Mutating a nanobody against ribosomal protein L18e

The target is L18e, a protein of the 50S ribosomal subunit, from a Candidatus Bathyarchaeota archaeon. The site combines helical surface with a short strand near the end of the chain, and it mixes hydrophobic side chains with charged ones, most of them positive. All structures and binding effects described here are model predictions, not experimental findings.

Target sequence: MSRSPELRSRAARKVLLAVEESAKHSRFWKSVEEILSKSRSRRAEVNIGKIARLTKPGDKIVVPGKVLGGGSIKHAVTVAALSFSSTALNKLRAAGCNVMQIDEFAKVEPKGSGVKIIV

The binder is a nanobody (VHH) of 125 residues. Both chains are numbered sequentially, without an antibody numbering scheme.

Starting nanobody: QVQLVESGGGVVQTGDSLMLSCTVSGHTLSKINVGWFRQTPRKQREFVAAIRAIGGEKIYGNSVKGRFTVSRDNAKNMVYLRMNSLKPEDTAVYFCAVSEVLNRDVEGPENYEYWGQGTQVTVSS

Predicted complex (target, then binder):
Amino acid sequence: MSRSPELRSRAARKVLLAVEESAKHSRFWKSVEEILSKSRSRRAEVNIGKIARLTKPGDKIVVPGKVLGGGSIKHAVTVAALSFSSTALNKLRAAGCNVMQIDEFAKVEPKGSGVKIIV
Amino acid sequence: QVQLVESGGGVVQTGDSLMLSCTVSGHTLSKINVGWFRQTPRKQREFVAAIRAIGGEKIYGNSVKGRFTVSRDNAKNMVYLRMNSLKPEDTAVYFCAVSEVLNRDVEGPENYEYWGQGTQVTVSS
Repeated sequence: MSRSPELRSRAARKVLLAVEESAKHSRFWKSVEEILSKSRSRRAEVNIGKIARLTKPGDKIVVPGKVLGGGSIKHAVTVAALSFSSTALNKLRAAGCNVMQIDEFAKVEPKGSGVKIIV
Repeated sequence: QVQLVESGGGVVQTGDSLMLSCTVSGHTLSKINVGWFRQTPRKQREFVAAIRAIGGEKIYGNSVKGRFTVSRDNAKNMVYLRMNSLKPEDTAVYFCAVSEVLNRDVEGPENYEYWGQGTQVTVSS
């Protein structure tokens, strides 16, 4: 299916291409692809507090959108997203989280086994 | 705050149909999985049906497949459970529930963060 034409930044195109390739061989990445391609205004905007509520130490998650700095987190998780606010980065790093771009994460977790999708 | 309110329960006869509604406030249906569970006093909650955020996929428990249909109306923020060909074994309190982790297994009640108060369905023989 066609990609939304609003995804024009070089960084966003790189992530979408990586997700599209991974989706050929993974139900997890197919689900991420479906979310990212639906609509220009439908990318996730997920606060740290929501991540904290929905995860346990050691969890790996993908946010198909932007991570925002609202709330707090006190346990370490791996978080992959399209982007992070500076407040979100500071709080995640202070809690010992691993922070990645989605395309980087797809190389580390090509099947996405055990990974949570949070929007 | 996410809140769930079930409605539509009641007393019906074997063979009847009934439609339950779940009104979801504090969230958008396109971003959550919604499940229906039922419980009798002596048993653990049983999975009935769910509708996923991703793709709108509908999943049914084996005991209700072919008789029950789950659906949603995103504009009204409502999820429905149409129950056809009701049997006395369908007598239970029915709950709707919300999960915010989109790729999680929908059949496990432990995978849902928010629950309604439940509505009683009683099927007379």

In the starting model, the nanobody's CDR3 runs along the target strand around K116 and I117 and reaches the helix bearing K50 and L54. CDR2 meets the helix bearing target S31, E34 and I35, while CDR1 touches the target's final residue, V119. Each candidate carries one nanobody mutation and is compared with the baseline, the best design up to that point.

The first candidate is L102->V in CDR3. L102 rests against target I117 and V119, and its backbone forms a hydrogen bond with that of I117. The calculation strongly disfavors the mutation. No reliable bound arrangement emerges, so there are no new contacts to read. Valine is hydrophobic too, but it is shorter and branches closer to the backbone, so it may fail to reach the surface that leucine covers.

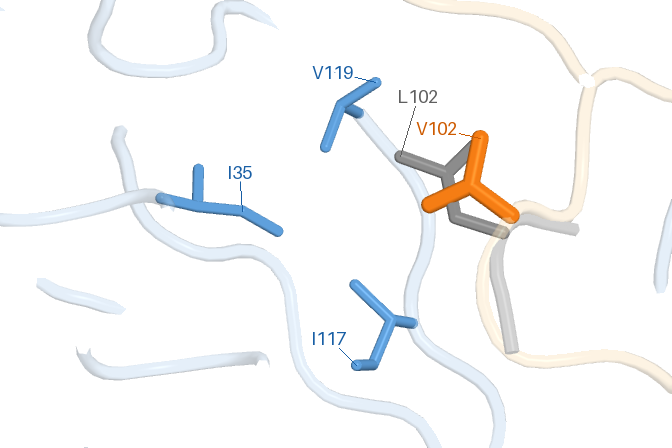
L102->V laid onto the earlier design's pose near target I35, I117 and V119, with the old side chain in gray, the new one in orange and target residues in blue. These views use one predicted model apiece and draw its polar contacts as dashes; the text goes by what most predictions agree on, which may be fewer bonds.

Next door, V101->Y replaces a small CDR3 side chain that lies against target L54 and K116. This candidate is a far poorer predicted binder, and the model cannot place it with confidence. A plausible reading is that the space between the target's helix and strand accommodates a valine but not an aromatic ring.

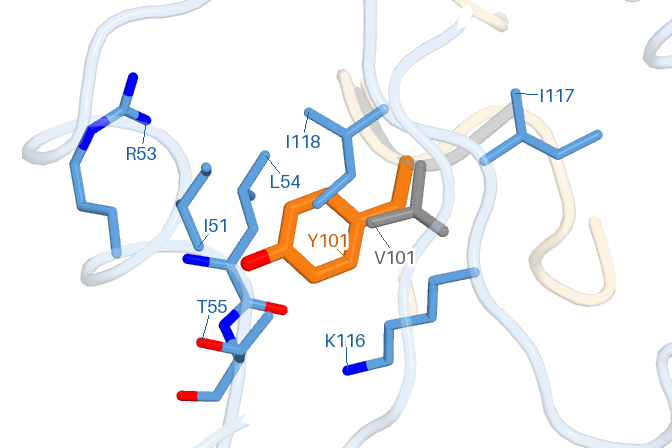
V101->Y laid onto the earlier design's pose, with target residues including R53, L54, K116 and I118.

In CDR2, I54->G removes the side chain that contacts target S31 and I35. The result is heavily disfavored by the calculation, with no dependable pose. Glycine offers no hydrophobic surface to the helix and makes the loop more flexible, and either effect could contribute.

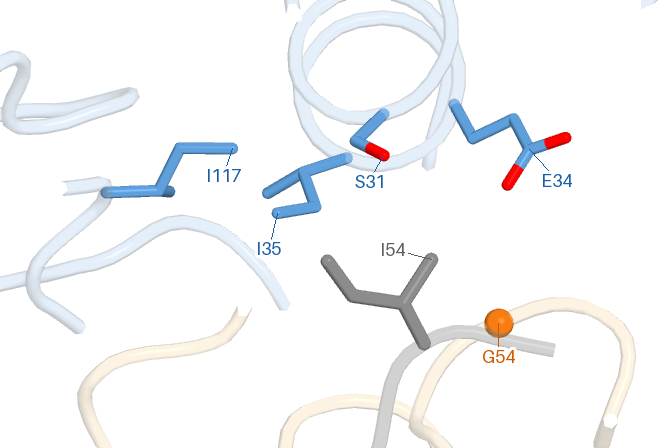
I54->G with target S31, E34, I35 and I117.

N111->D puts a negative charge on a CDR3 residue that has no consistent contact with the target. Predicted binding is much poorer, and the complex becomes uncertain. Interface contacts do not explain this. The asparagine may help shape the loop, but that is conjecture.

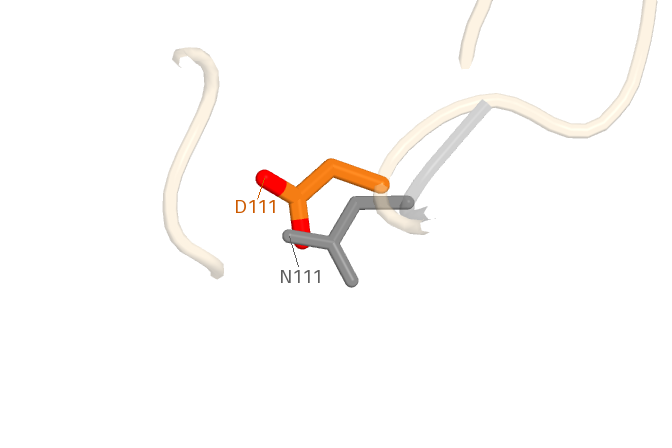
N111->D laid onto the earlier design's pose, with no target residue close enough to draw.

R104->V changes a CDR3 arginine whose positive charge sits near that of target K116. The calculation favors this candidate, and it becomes the baseline. The valine makes no lasting contact with the target, and the hydrogen bond from the nanobody's G55 backbone to target E34 drops out. The gain therefore probably comes from relieving repulsion: a mutation can help by removing an unfavorable interaction without adding a favorable one.

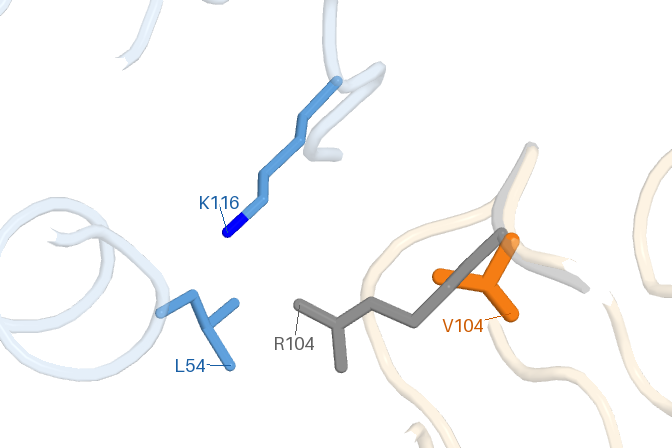
R104->V with target L54 and K116.

With V104 in place, E113->D shortens a CDR3 glutamate that leans on target L54. It is a poorer predicted binder than the baseline. The aspartate only grazes L54. Since the charge is unchanged, the loss likely reflects reach, with glutamate's extra methylene helping to cover the leucine.

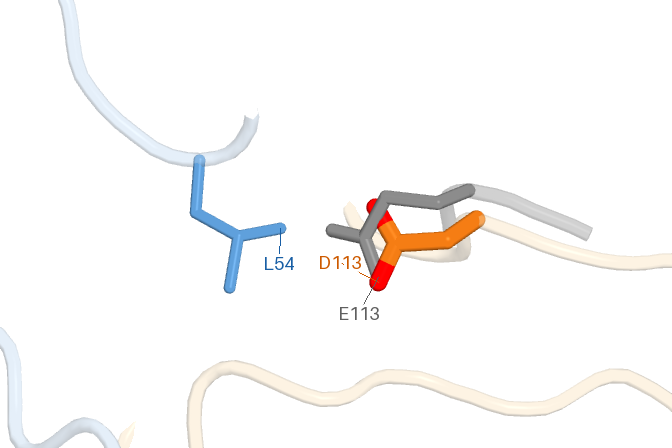
E113->D with target L54.

K31->M swaps a CDR1 lysine that touches target V119 for an uncharged side chain of similar length. The mutation is disfavored by the calculation. Methionine still touches V119, so the contacts give no clear explanation. V119 carries the chain's terminal carboxylate, and a lysine may be useful while it sits near that negative charge.

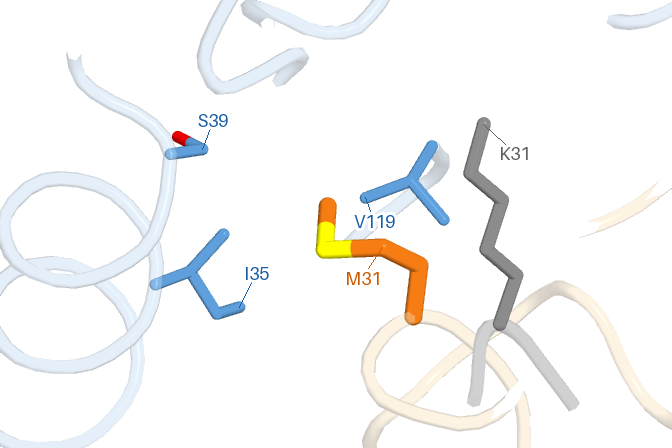
K31->M with target I35, S39 and V119.

L102->F enlarges the leucine that contacts target I117 and V119 and pairs with the I117 backbone. This makes a much poorer predicted binder, for which no trustworthy pose is found. Together with the valine result, it suggests that hydrophobicity alone is insufficient here and that the site selects for leucine's length and shape.

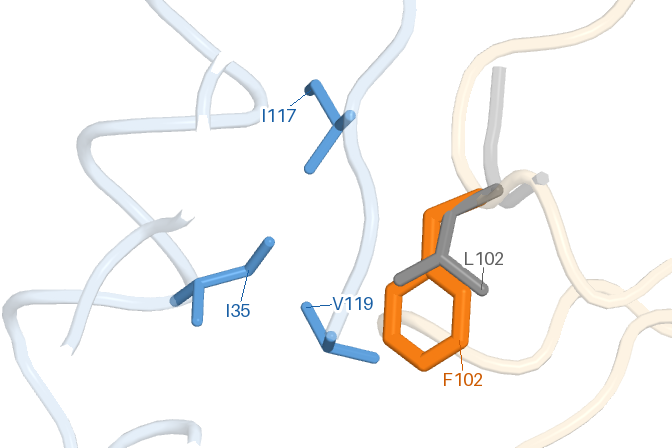
L102->F with target I35, I117 and V119.

V101->Q puts a longer, polar side chain where valine meets target L54 and K116. The calculation disfavors it by a wide margin and does not settle on a complex. Glutamine is slimmer than tyrosine but still larger than valine, and it would bring an amide into a largely nonpolar contact.

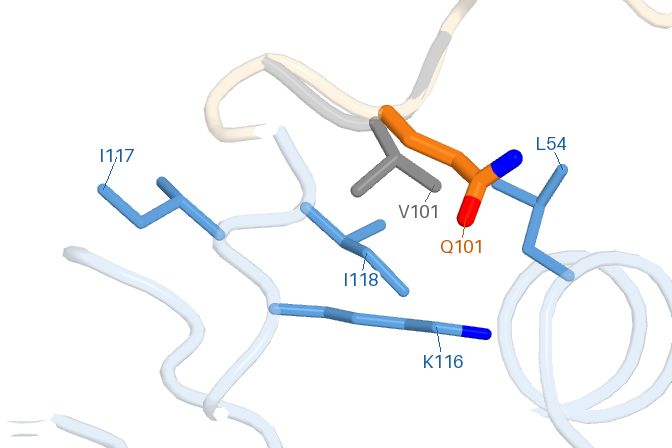
V101->Q laid onto the earlier design's pose, with target L54, K116, I117 and I118.

I54->G is now tested in the V104 background, where the isoleucine lies against target E34 and I35. The candidate is a far poorer predicted binder. The glycine has no stable contact with the target, and nanobody K31 also loses its contact with V119. This suggests that the isoleucine helps position the nanobody beyond its own patch of helix.

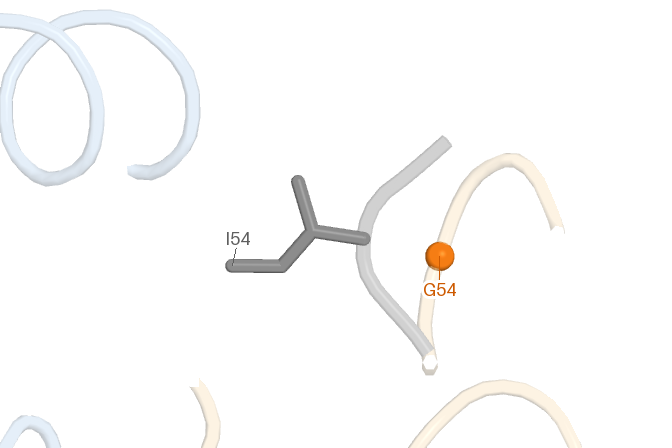
I54->G with the old binder laid onto the new pose and no target residue close enough to draw.

V101->Y also returns on this baseline, where the valine still contacts target L54 and K116. The calculation strongly disfavors it, again without a credible pose. Removing the nearby arginine has apparently not made this position any more tolerant of a ring.

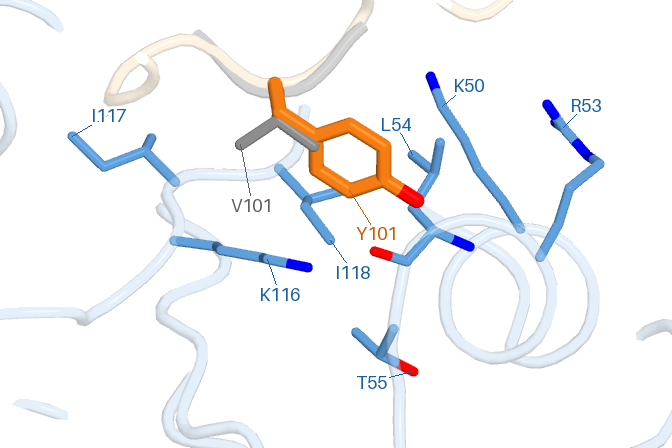
V101->Y laid onto the earlier design's pose, with target residues including K50, L54, K116 and I118.

E100->F replaces a CDR3 glutamate that lies against target K50 and L54 and forms salt bridges with K50 and R53. This candidate is a better predicted binder and takes over as the baseline, which now carries V104 and F100. The phenylalanine sits against K50 and V119, and its backbone hydrogen-bonds with the backbone of V119. Elsewhere, nanobody Y114 loses its hydrogen bond to target R53, and nanobody K31 moves from V119 to target R42.

Exposed salt bridges often contribute less than they seem to, because water solvates the separate charges well. Here, covering nonpolar surface and extending the backbone pairing along the end of the target chain probably outweigh the lost charge pairs.

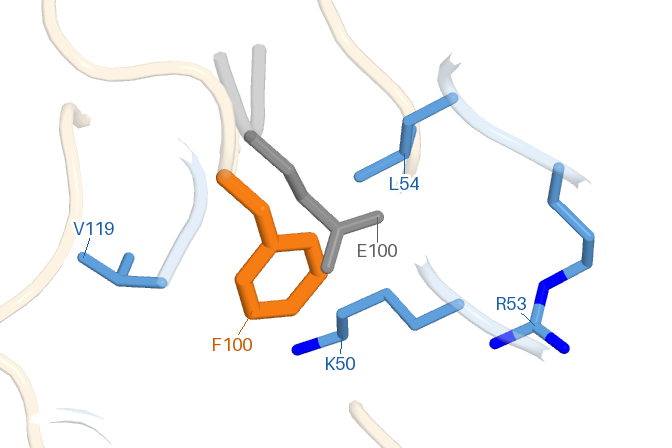
E100->F with target K50, R53, L54 and V119.

V101->R introduces a long, positive side chain in place of the valine against target L54 and K116. Predicted binding falls sharply, and the model gives no convincing placement. Like tyrosine and glutamine, arginine is larger and more polar than valine, which fits the idea of a confined nonpolar site. Its charge may also be repelled by K116.

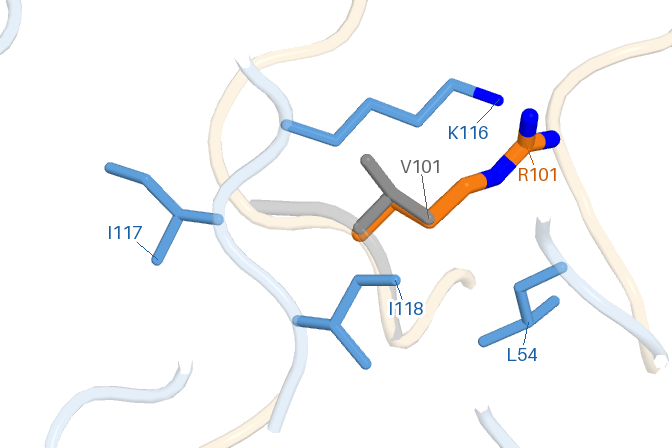
V101->R laid onto the earlier design's pose, with target L54, K116, I117 and I118.

L102->F is tried with F100 present, the leucine still pairing with the target I117 backbone and touching I117 and V119. The candidate is strongly disfavored by the calculation, and its pose is unresolved. The same result in two backgrounds supports the inference that a rigid ring fits this spot badly.

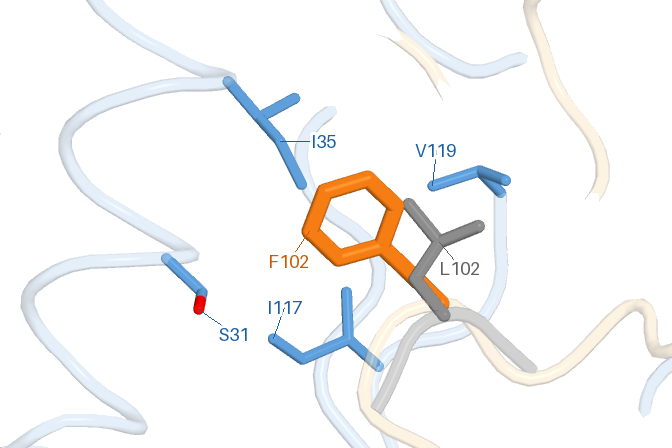
L102->F with target S31, I35, I117 and V119.

K31->M is applied to the current baseline, in which the lysine lies against target R42 and hydrogen-bonds to the backbone of target S41. The calculation favors the mutation, and M31 joins V104 and F100 in the baseline. The methionine contacts target A44, and nanobody L102 gains a contact with target I35.

The reversal probably reflects the lysine's new surroundings. Beside the end of the target chain its charge may have been useful, whereas beside an arginine it is more likely a burden. A rejected mutation can be worth retesting once its neighbors have shifted.

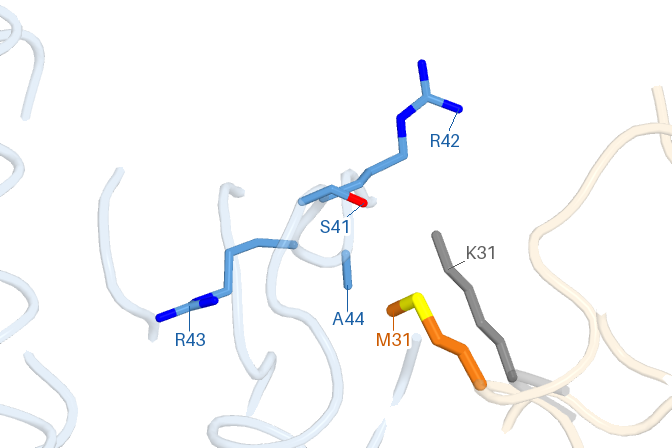
K31->M with target S41, R42, R43 and A44.

G56->D adds an acidic side chain at a CDR2 position with no regular target contact. The candidate is a better predicted binder, and D56 is carried forward. The aspartate only brushes target K38, so direct contact explains little. General attraction to a positively charged surface may help, as may a less flexible loop.

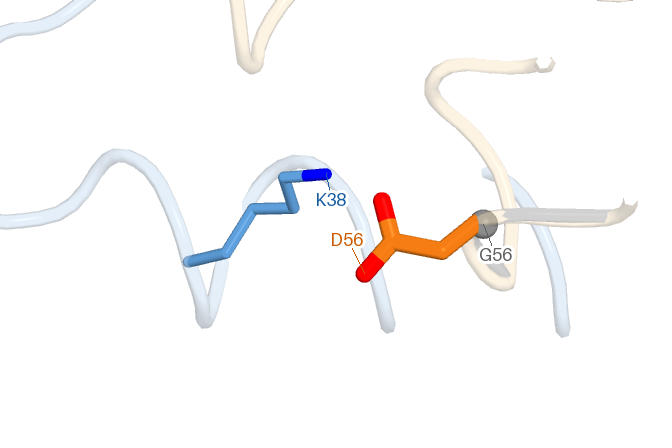
G56->D with target K38.

N103->V changes a CDR3 asparagine that hydrogen-bonds to the backbone of target V115 and I117 and lies against K116 and I117. The calculation disfavors this heavily, so the baseline stands. Valine keeps contact with I117, but the hydrogen bonds are gone. Nanobody H27 gains a contact with target V119, and D56 forms a salt bridge with target K38, yet these do not compensate. The likely lesson is that exposed backbone along a strand needs a polar partner, which a hydrocarbon side chain cannot supply.

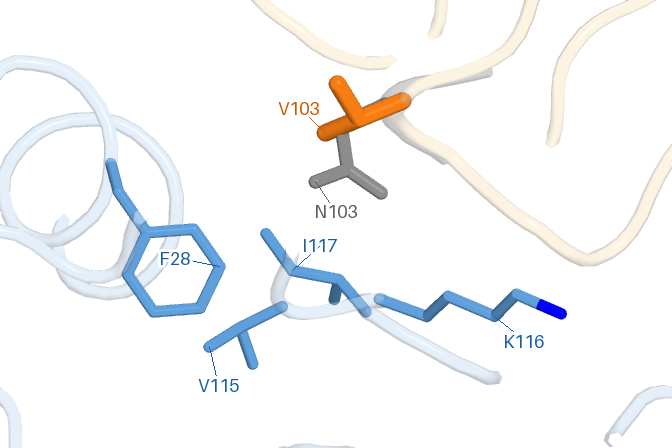
N103->V with target F28, V115, K116 and I117.

F100->W enlarges the ring that sits against target K50 and V119, at the position whose backbone pairs with V119. It is a far poorer predicted binder and cannot be docked with confidence. Although phenylalanine improves on glutamate here, the bulkier indole may not fit while that backbone pairing is maintained.

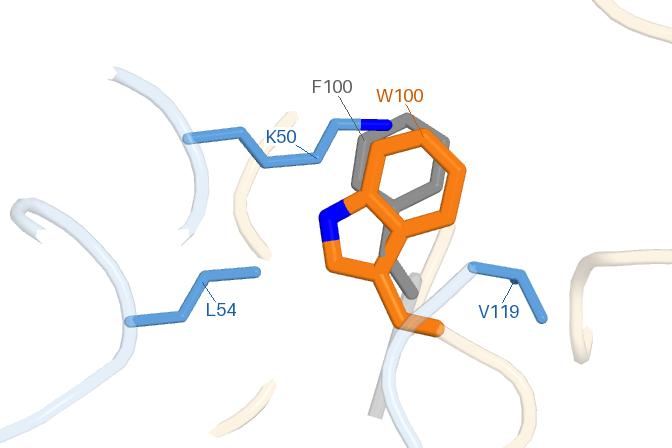
F100->W laid onto the earlier design's pose, with target K50, L54 and V119.

The best design overall carries R104->V, E100->F, K31->M and G56->D. It is a far better predicted binder than the starting nanobody, and its interface is modelled with confidence.

Final nanobody: QVQLVESGGGVVQTGDSLMLSCTVSGHTLSMINVGWFRQTPRKQREFVAAIRAIGDEKIYGNSVKGRFTVSRDNAKNMVYLRMNSLKPEDTAVYFCAVSFVLNVDVEGPENYEYWGQGTQVTVSS

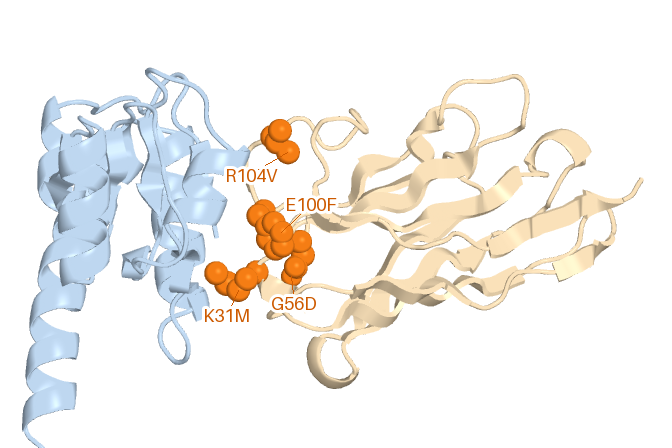
The whole final complex, with the target in pale blue, the binder in pale orange and the side chains that differ from the start as orange spheres.

In this model, nanobody M31 lies against target I35, K38 and S39 instead of A44. The backbones of nanobody S30 and A53 hydrogen-bond to target K38, and the bond from nanobody G55 to target E34 is present again. Framework residue R72 sits close to K38, a possible source of repulsion that these candidates leave untested.

For this target, the predictions favor a CDR3 that pairs with the end of the target chain through closely fitted residues. They prefer phenylalanine at nanobody position 100 against target K50 and V119, a small valine at 101 against L54 and K116, leucine at 102 against I35, I117 and V119, and asparagine at 103 to bond with the V115 and I117 backbone. Around that core, they favor isoleucine at 54 on the target's S31 and I35, and a full-length glutamate at 113 on target L54. Methionine at 31 is favored once F100 is present, along with aspartate at 56 and asparagine at 111 for reasons that are less clear.

The predictions argue against positive charge near target K116, larger polar side chains at nanobody position 101, a shorter or aromatic residue at 102, and tryptophan at 100. They also discourage giving up the side chain at 54 or the hydrogen bonds at 103.